Biochemist: The target is 4-hydroxybenzoyl-CoA thioesterase from Clostridia.

Target sequence: MISESKIIVRYQETDQMGIAHHSVYPVWFEVARTDFIKKLGITYSEIEKMGVMLPLTEVTCKYYKGTRYEDELTVTARVLSVSPSRMTFGYQVFLPGEKRPVSEGTTSHGFVDSGTFRAMNLKKRFPKLYQDLFDSIELRDAGG

Starting minibinder: GEGVKYELPITPNLRQYLIEKEPSGLGTLTFGPDLKPEQEKEFRALLKEIENAPLEEKIRRVVAFRSEVKKEFEKELDEVDNNKENQ

Here is the predicted structure of the unmutated complex.
């Protein structure tokens, strides 16, 4: 499963030269991750109501080509891996008509109980959500 | 969950990123895990303690704090993954 999110680079996201700051890419990844979760058939709000937090443990971002004010971006999201305690998303950023991404990144998340602020076993606590995340992983999409 | 708020443009992890941005500012970004409430209080106290410190000391102290938080959280996650029956 791969989600696609449309993003238009906003003025406040750019420097004086109209180039997007490197720090906004994780924000775009969050949009894509949220859209991925919706495509899975659940909302971030519903996950929160279940008492599940998804704190970030790591964000990586590689920048191949700058993006500019009013560029129309496609940001993809997919699950790369999931374990009982954590998961990793992969992201790519595309300009229109370009086959190679202008940026790539990952986010890694732990599964945490919102009441205790401690790690939880998602596979045991919410086996359907765990299985849906696991089943979303595409074995042959590494070249995408 | 309900205790975690990921809001655009400022989330706990993005706030941590913005604090660390000045030391590196480049290419690959690494966030620490979200701070627990007690850790957030400790971090704010650290920022106040080093408010007038040289930039190099600020960087060293912030990086050390976030590294320890990340290490503790990853240990917690590893314990979950390695524990098949927690009885």
């Amino acid at each position: 499963m791969i989600s696609e999110s449309k993003i238009i680079v906003r003025y406040q996201e750019t420097d004086q030269m109209g180039i997007a700051h490197h720090s906004v890419y994780p924000v775009w990844f969050e949009v894509a991750r949220t859209d991925f979760i919706k495509k899975l058939g659940i909302t971030y709000s519903e996950i929160e109501k279940m008492g599940v937090m998804l704190p970030l443990t790591e964000v990586t971002c590689k920048y191949y080509k700058g993006t500019r004010y009013e560029d129309e971006l496609t940001v993809t999201a997919r699950v790369l891996s999931v374990s009982p305690s954590r998961m990793t998303f992969g992201y790519q950023v595309f300009l229109p008509g370009e086959k190679r991404p202008v940026s790539e990144g990952t986010t890694s998340h732990g599964f945490v109980d919102s009441g205790t602020f401690r790690a939880m076993n998602l596979k045991k606590r919410f086996p359907k959500l765990y299985q849906d995340l696991f089943d979303s992983i595409e074995l042959r999409d590494a070249g995408g | 969950g309900e205790g975690v708020k990921y809001e655009l443009p400022i989330t706990p992890n993005l706030r941590q990123y913005l604090i660390e941005k000045e030391p590196s500012g480049l290419g690959t970004l690494t966030f620490g895990p979200d701070l627990k409430p007690e850790q957030e209080k400790e971090f704010r106290a650290l920022l106040k303690e080093i408010e007038n410190a040289p930039l190099e000391e600020k960087i060293r102290r912030v990086v050390a704090f976030r590294s320890e938080v990340k290490k503790e959280f990853e240990k917690e996650l590893d314990e979950v993954d390695n524990n098949k029956e927690n009885q």

Structural biologist: All structures and binding effects here are computed predictions, not experimental findings.

Biochemist: Would the binder's Glu74Asp/Leu77Gly variant improve on the start?

Structural biologist: No, it's a predicted setback. In the binder's second helix, Leu77 nestles against target Ser85, Arg86 and Gly110, while Glu74 only grazes Arg86. Glycine probably sacrifices that packing, but the variant can't be placed reliably, and neither swap is isolated.

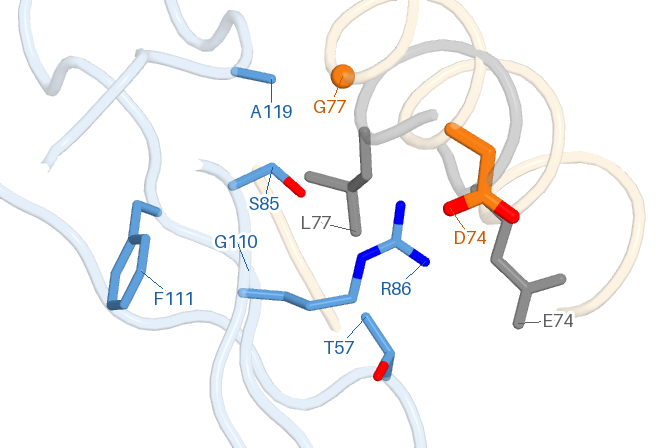
Glu74Asp/Leu77Gly overlaid on the earlier pose, with old side chains gray, new ones orange and target residues, including Ser85, Arg86 and Gly110, blue. Each close-up shows one of several predicted models, with close polar atoms joined by dashes; the text follows the consensus of the predictions, so the two can differ.

Biochemist: Does Phe31Gly leave binding increased, decreased or unchanged?

Structural biologist: About unchanged, as modelled. Phe31, on the binder's third strand, rests against target Pro26 and Val59. Glycine just skims the target from Leu56 to Val59 in a shifted pose, so the ring seems dispensable.

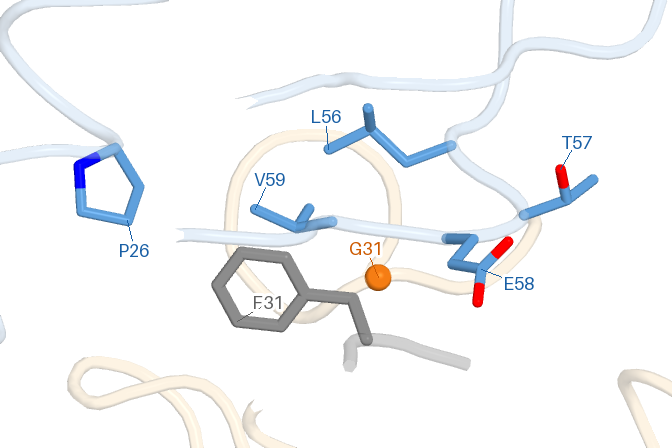
Phe31Gly with target Pro26 and Leu56 through Val59.

Biochemist: What happens to affinity with Glu74Arg?

Structural biologist: Predicted affinity holds steady. Either side chain hardly reaches target Arg86, perhaps explaining why reversing the charge matters little. The pose moves, with binder Phe31 trading target Pro26 for Leu56.

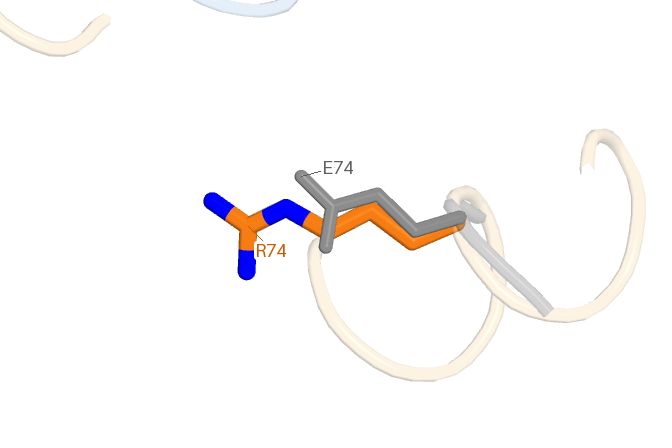
Glu74Arg, with no target residue close enough to draw.

Biochemist: Does the design bind better with Phe73Met?

Structural biologist: No, it's predicted to bind about the same. The second helix's Phe73 covers target Pro55, Thr57, Gly110 and Val112. Methionine keeps only Val112 as the binder resettles; the contacts don't explain why that's tolerated.

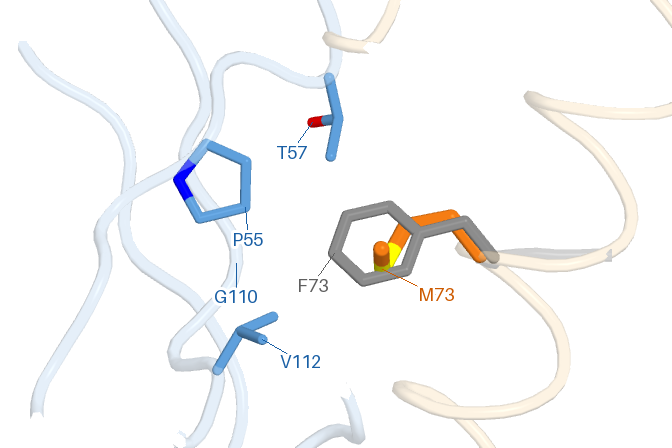
Phe73Met with target Pro55, Thr57, Gly110 and Val112.

Biochemist: Is Thr28Glu an upgrade or a downgrade?

Structural biologist: Neither; a sideways move in the model. This third-strand position loses target Thr60, while a changed pose lets binder Lys70 hydrogen-bond to target Thr57's backbone, possibly compensating. The start remains the current lead.

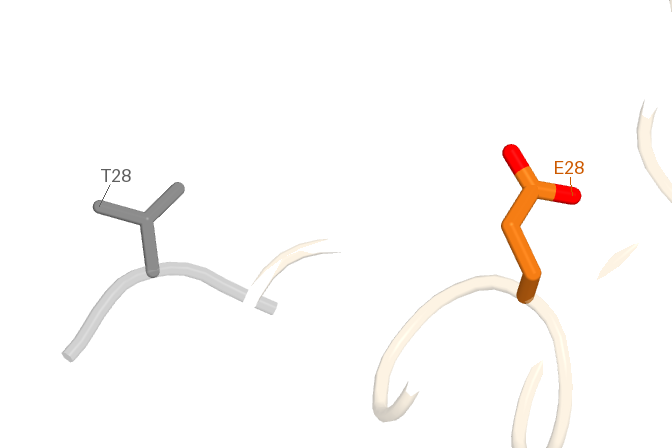
Thr28Glu, with the old binder overlaid on the new pose and no target residue nearby.

Biochemist: Gly27Val/Glu74Phe: good idea or bad idea?

Structural biologist: Good idea: predicted affinity rises, making this the current lead. Both old residues made only glancing contact. In an adjusted pose, third-strand Val27 sits against target His22 and Tyr63 and forms a backbone hydrogen bond with Tyr63, while Phe74 meets target Thr57. Valine suits strands and phenylalanine offers nonpolar surface, so either could help.

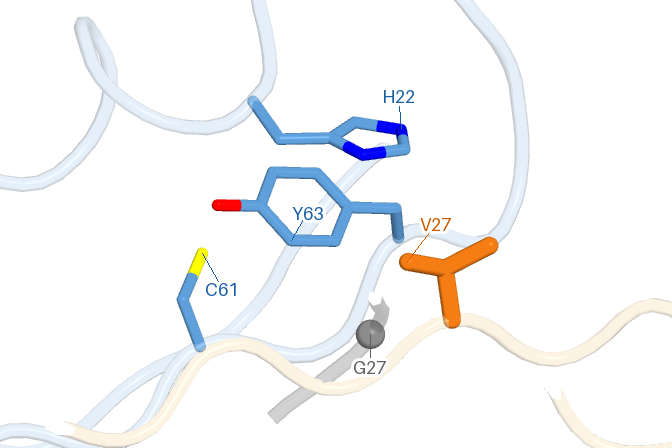
Gly27Val with target His22, Cys61 and Tyr63.

Biochemist: Would replacing the current lead with its Pro33Phe variant improve things?

Structural biologist: No, a setback is predicted. The binder's loop proline leans on target Thr57; phenylalanine finds no lasting partner. The binder moves and its Val27 loses the backbone bond, suggesting that this loop helps position the strand.

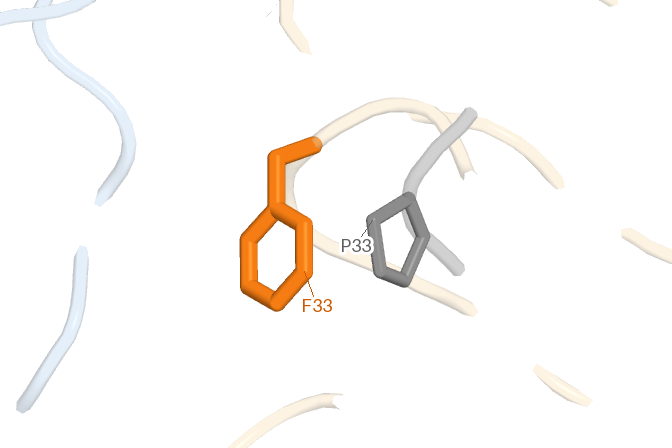
Pro33Phe, with the old binder overlaid on the new pose and no target residue nearby.

Biochemist: How would you classify Asn86Arg's effect on binding?

Structural biologist: Decreased, by prediction. Asn86, in the binder's tail, hydrogen-bonds to target Asn121 and Lys124. Arginine holds neither, perhaps being too long or repelled by the lysine. The pose changes too, separating binder Val27 from target Tyr63.

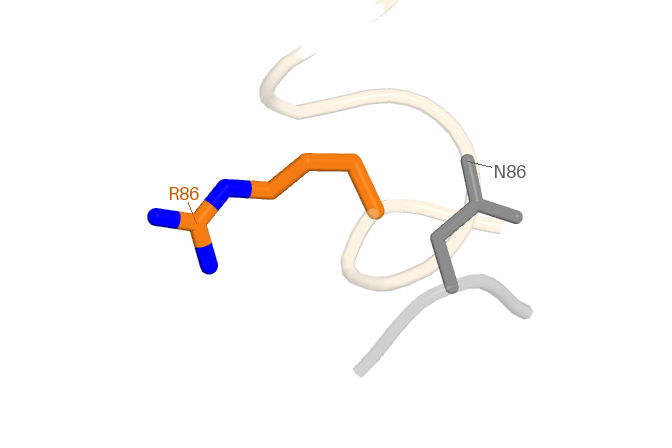
Asn86Arg, with the old binder overlaid on the new pose and no target residue nearby.

Biochemist: What does Thr28Ile/Asn86Arg do to affinity?

Structural biologist: Computed affinity falls. The tail's hydrogen bonds vanish again, and Ile28 loses threonine's faint contact with target Cys61 and Lys62. Asn86Arg is unfavorable alone, so isoleucine needn't be responsible.

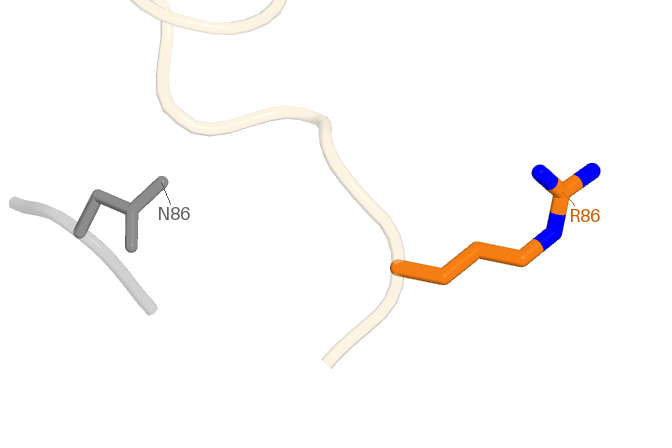
Asn86Arg in the double variant, with the old binder overlaid on the new pose and no target residue nearby.

Biochemist: Is binding better with Pro9Val?

Structural biologist: Yes, far better in the prediction, so this becomes the current lead. On the binder's first strand, proline has no stable partner, whereas valine touches target Ser23. Binder Tyr17, Ile19 and Leu29 also gain target Pro26, His22 and Cys61, respectively. Valine restores a backbone NH, which may regularize the sheet.

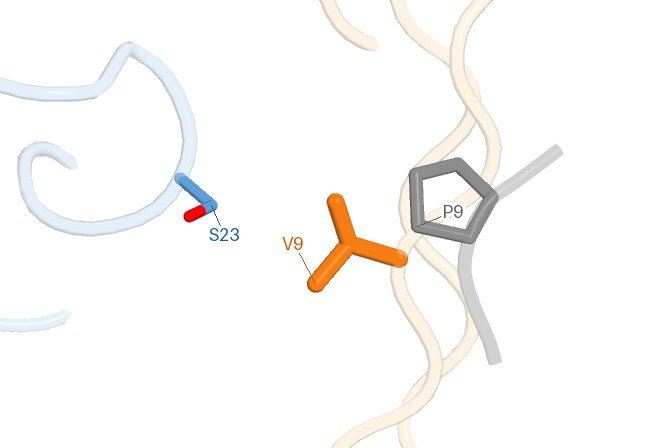
Pro9Val with target Ser23.

Biochemist: Upgrade or downgrade for Ser24Asp/Lys36Asn?

Structural biologist: A predicted downgrade. Both are loop positions. Lys36 hydrogen-bonds to target Phe117's backbone, which the shorter asparagine may not reach. Position 24 stays disengaged either way, though an indirect effect remains possible.

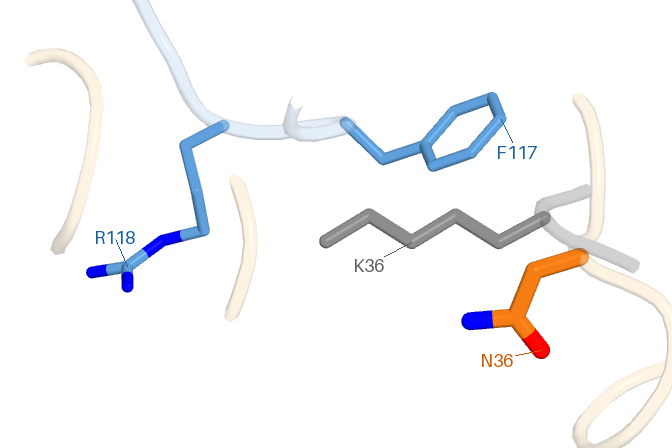
Lys36Asn with target Phe117 and Arg118.

Biochemist: Val27Phe: good or bad for binding?

Structural biologist: Bad; modelled binding drops sharply. Phenylalanine still touches target His22 and Tyr63 but loses the backbone bond to Tyr63, and binder Phe31 loses its own to target Val59. The bulky ring probably pries the paired strands apart.

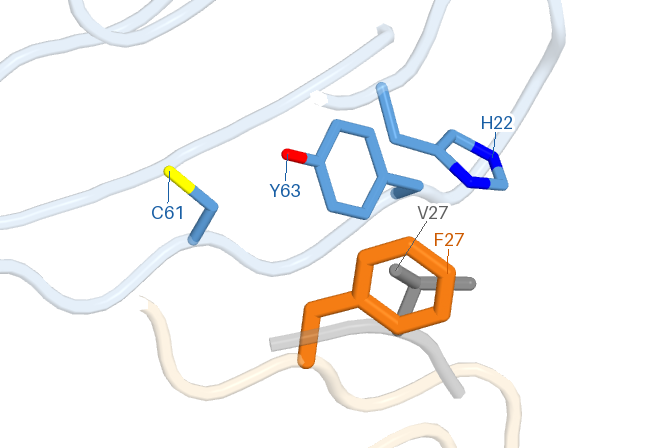
Val27Phe with target His22, Cys61 and Tyr63, the old binder overlaid on the new pose.

Biochemist: Would Pro37Ile improve on the current lead?

Structural biologist: No, it's expected to set binding back. Pro37, in the binder's first helix, only brushes target Phe117, and isoleucine makes no consistent contact. Binder Tyr17, Ile19 and Leu29 lose packing against the target's His22–Pro26 helix, so proline's role may be structural.

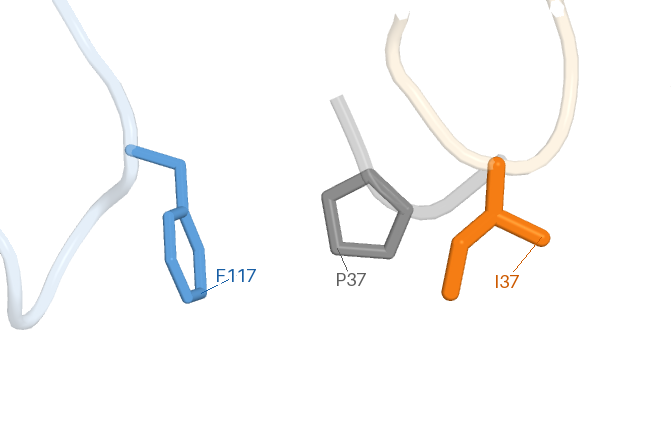
Pro37Ile with target Phe117.

Biochemist: And Phe31Gly on the current lead: binding increased, decreased or unchanged?

Structural biologist: Greatly increased, as predicted, and the swap is carried forward. Glycine gives up the ring's packing against target Leu56 and Val59 but keeps the backbone bond to Val59, while binder Phe73 gains target Gly110. The starting design, where this swap is neutral, lacks that backbone bond. Perhaps removing bulk helps only once the strands pair closely.

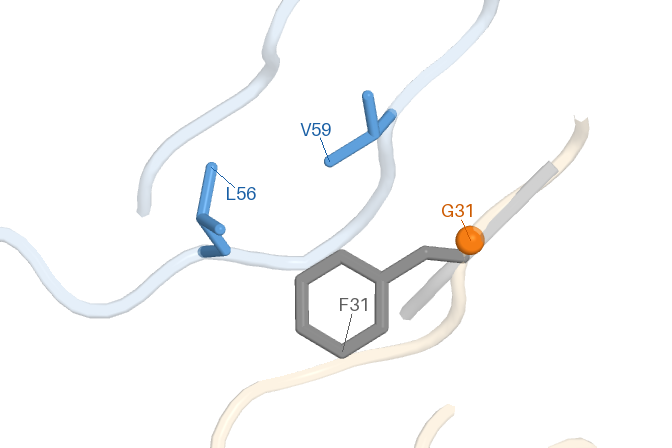
Phe31Gly with target Leu56 and Val59.

Biochemist: Where does affinity go with Leu29Phe?

Structural biologist: Predicted affinity falls steeply. Third-strand Leu29 contacts target Pro26 and Tyr63 and pairs with Cys61's backbone. Phenylalanine retains all that and adds packing against target Val59 and Cys61. The contacts don't explain the fall; crowding is one possibility.

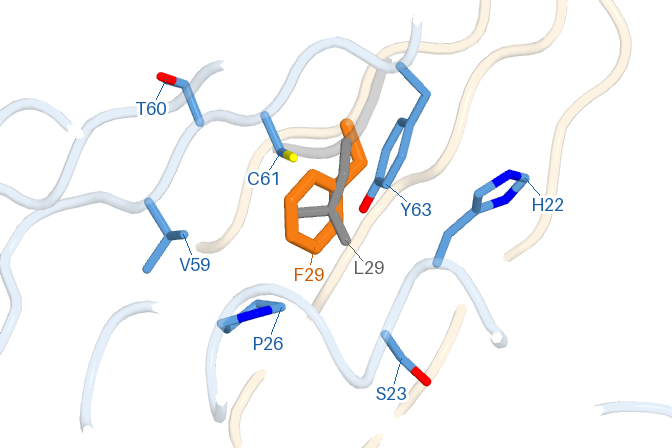
Leu29Phe with target residues including Pro26, Val59, Cys61 and Tyr63.

Biochemist: Does the Tyr17Ala/Ile19Val variant bind better?

Structural biologist: No, worse in the model. On the binder's second strand, alanine loses tyrosine's contact with target Ser23 and Pro26, while Val19 still reaches target His22. The missing ring is a plausible cause, but the swaps aren't separated.

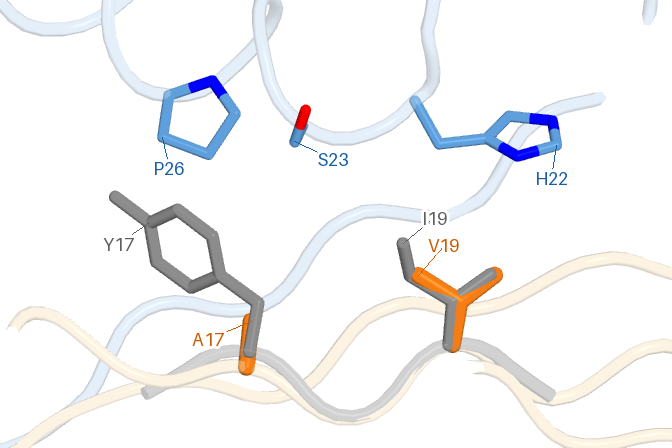
Tyr17Ala/Ile19Val with target His22, Ser23 and Pro26.

Biochemist: Is Pro33Met an upgrade or a downgrade?

Structural biologist: Neither; predicted binding stays level, and the current lead stands. Methionine preserves proline's contact with target Thr57, unlike phenylalanine earlier, so keeping that contact may matter more than proline's rigidity.

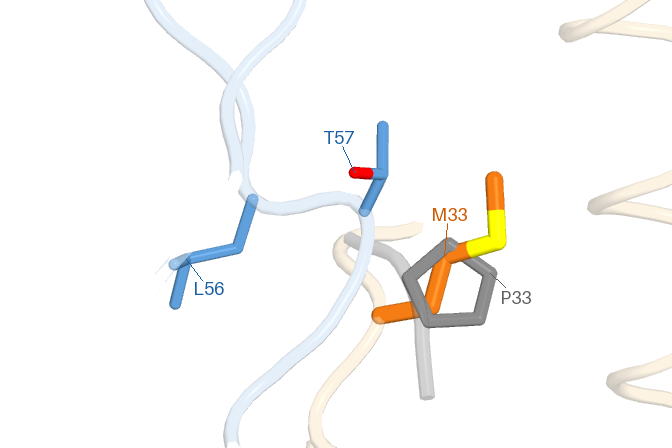
Pro33Met with target Leu56 and Thr57.

Biochemist: Which design ranks best overall?

Structural biologist: The Pro9Val/Gly27Val/Phe31Gly/Glu74Phe variant, predicted to bind far better than the start, with a confidently modelled interface.

Its sequence: GEGVKYELVITPNLRQYLIEKEPSGLVTLTGGPDLKPEQEKEFRALLKEIENAPLEEKIRRVVAFRSEVKKEFFKELDEVDNNKENQ

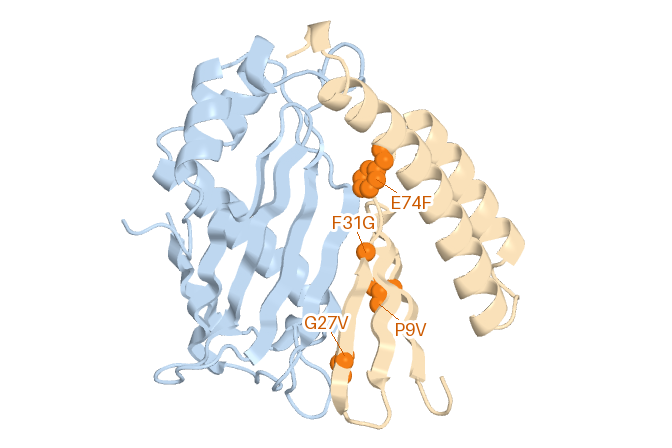
The final complex, with the target pale blue, the binder pale orange and side chains differing from the start as orange spheres.

Biochemist: So what does this target want from a binder?

Structural biologist: The predictions favor a strand whose positions 27, 29 and 31 pair with the backbone of target Tyr63, Cys61 and Val59. Valine, leucine and glycine, respectively, suit that paired strand far better than phenylalanine. Beside it, binder Val9, Tyr17 and Ile19 supply nonpolar surface for the target's His22–Pro26 helix.

In the favored second helix, hydrophobic Phe73, Phe74, Leu77 and Val80 cover the target around Thr57, Gly110 and Ser85, while binder Asp78 and Asp81 form salt bridges with target Arg86, though no variant tests those bridges. The models also favor keeping the binder's hydrogen-bonding Lys36 and Asn86, its Pro37, and proline or methionine at 33. They argue against proline at 9, phenylalanine at 33, arginine at 86 and, especially, large rings at 27, 29 and 31.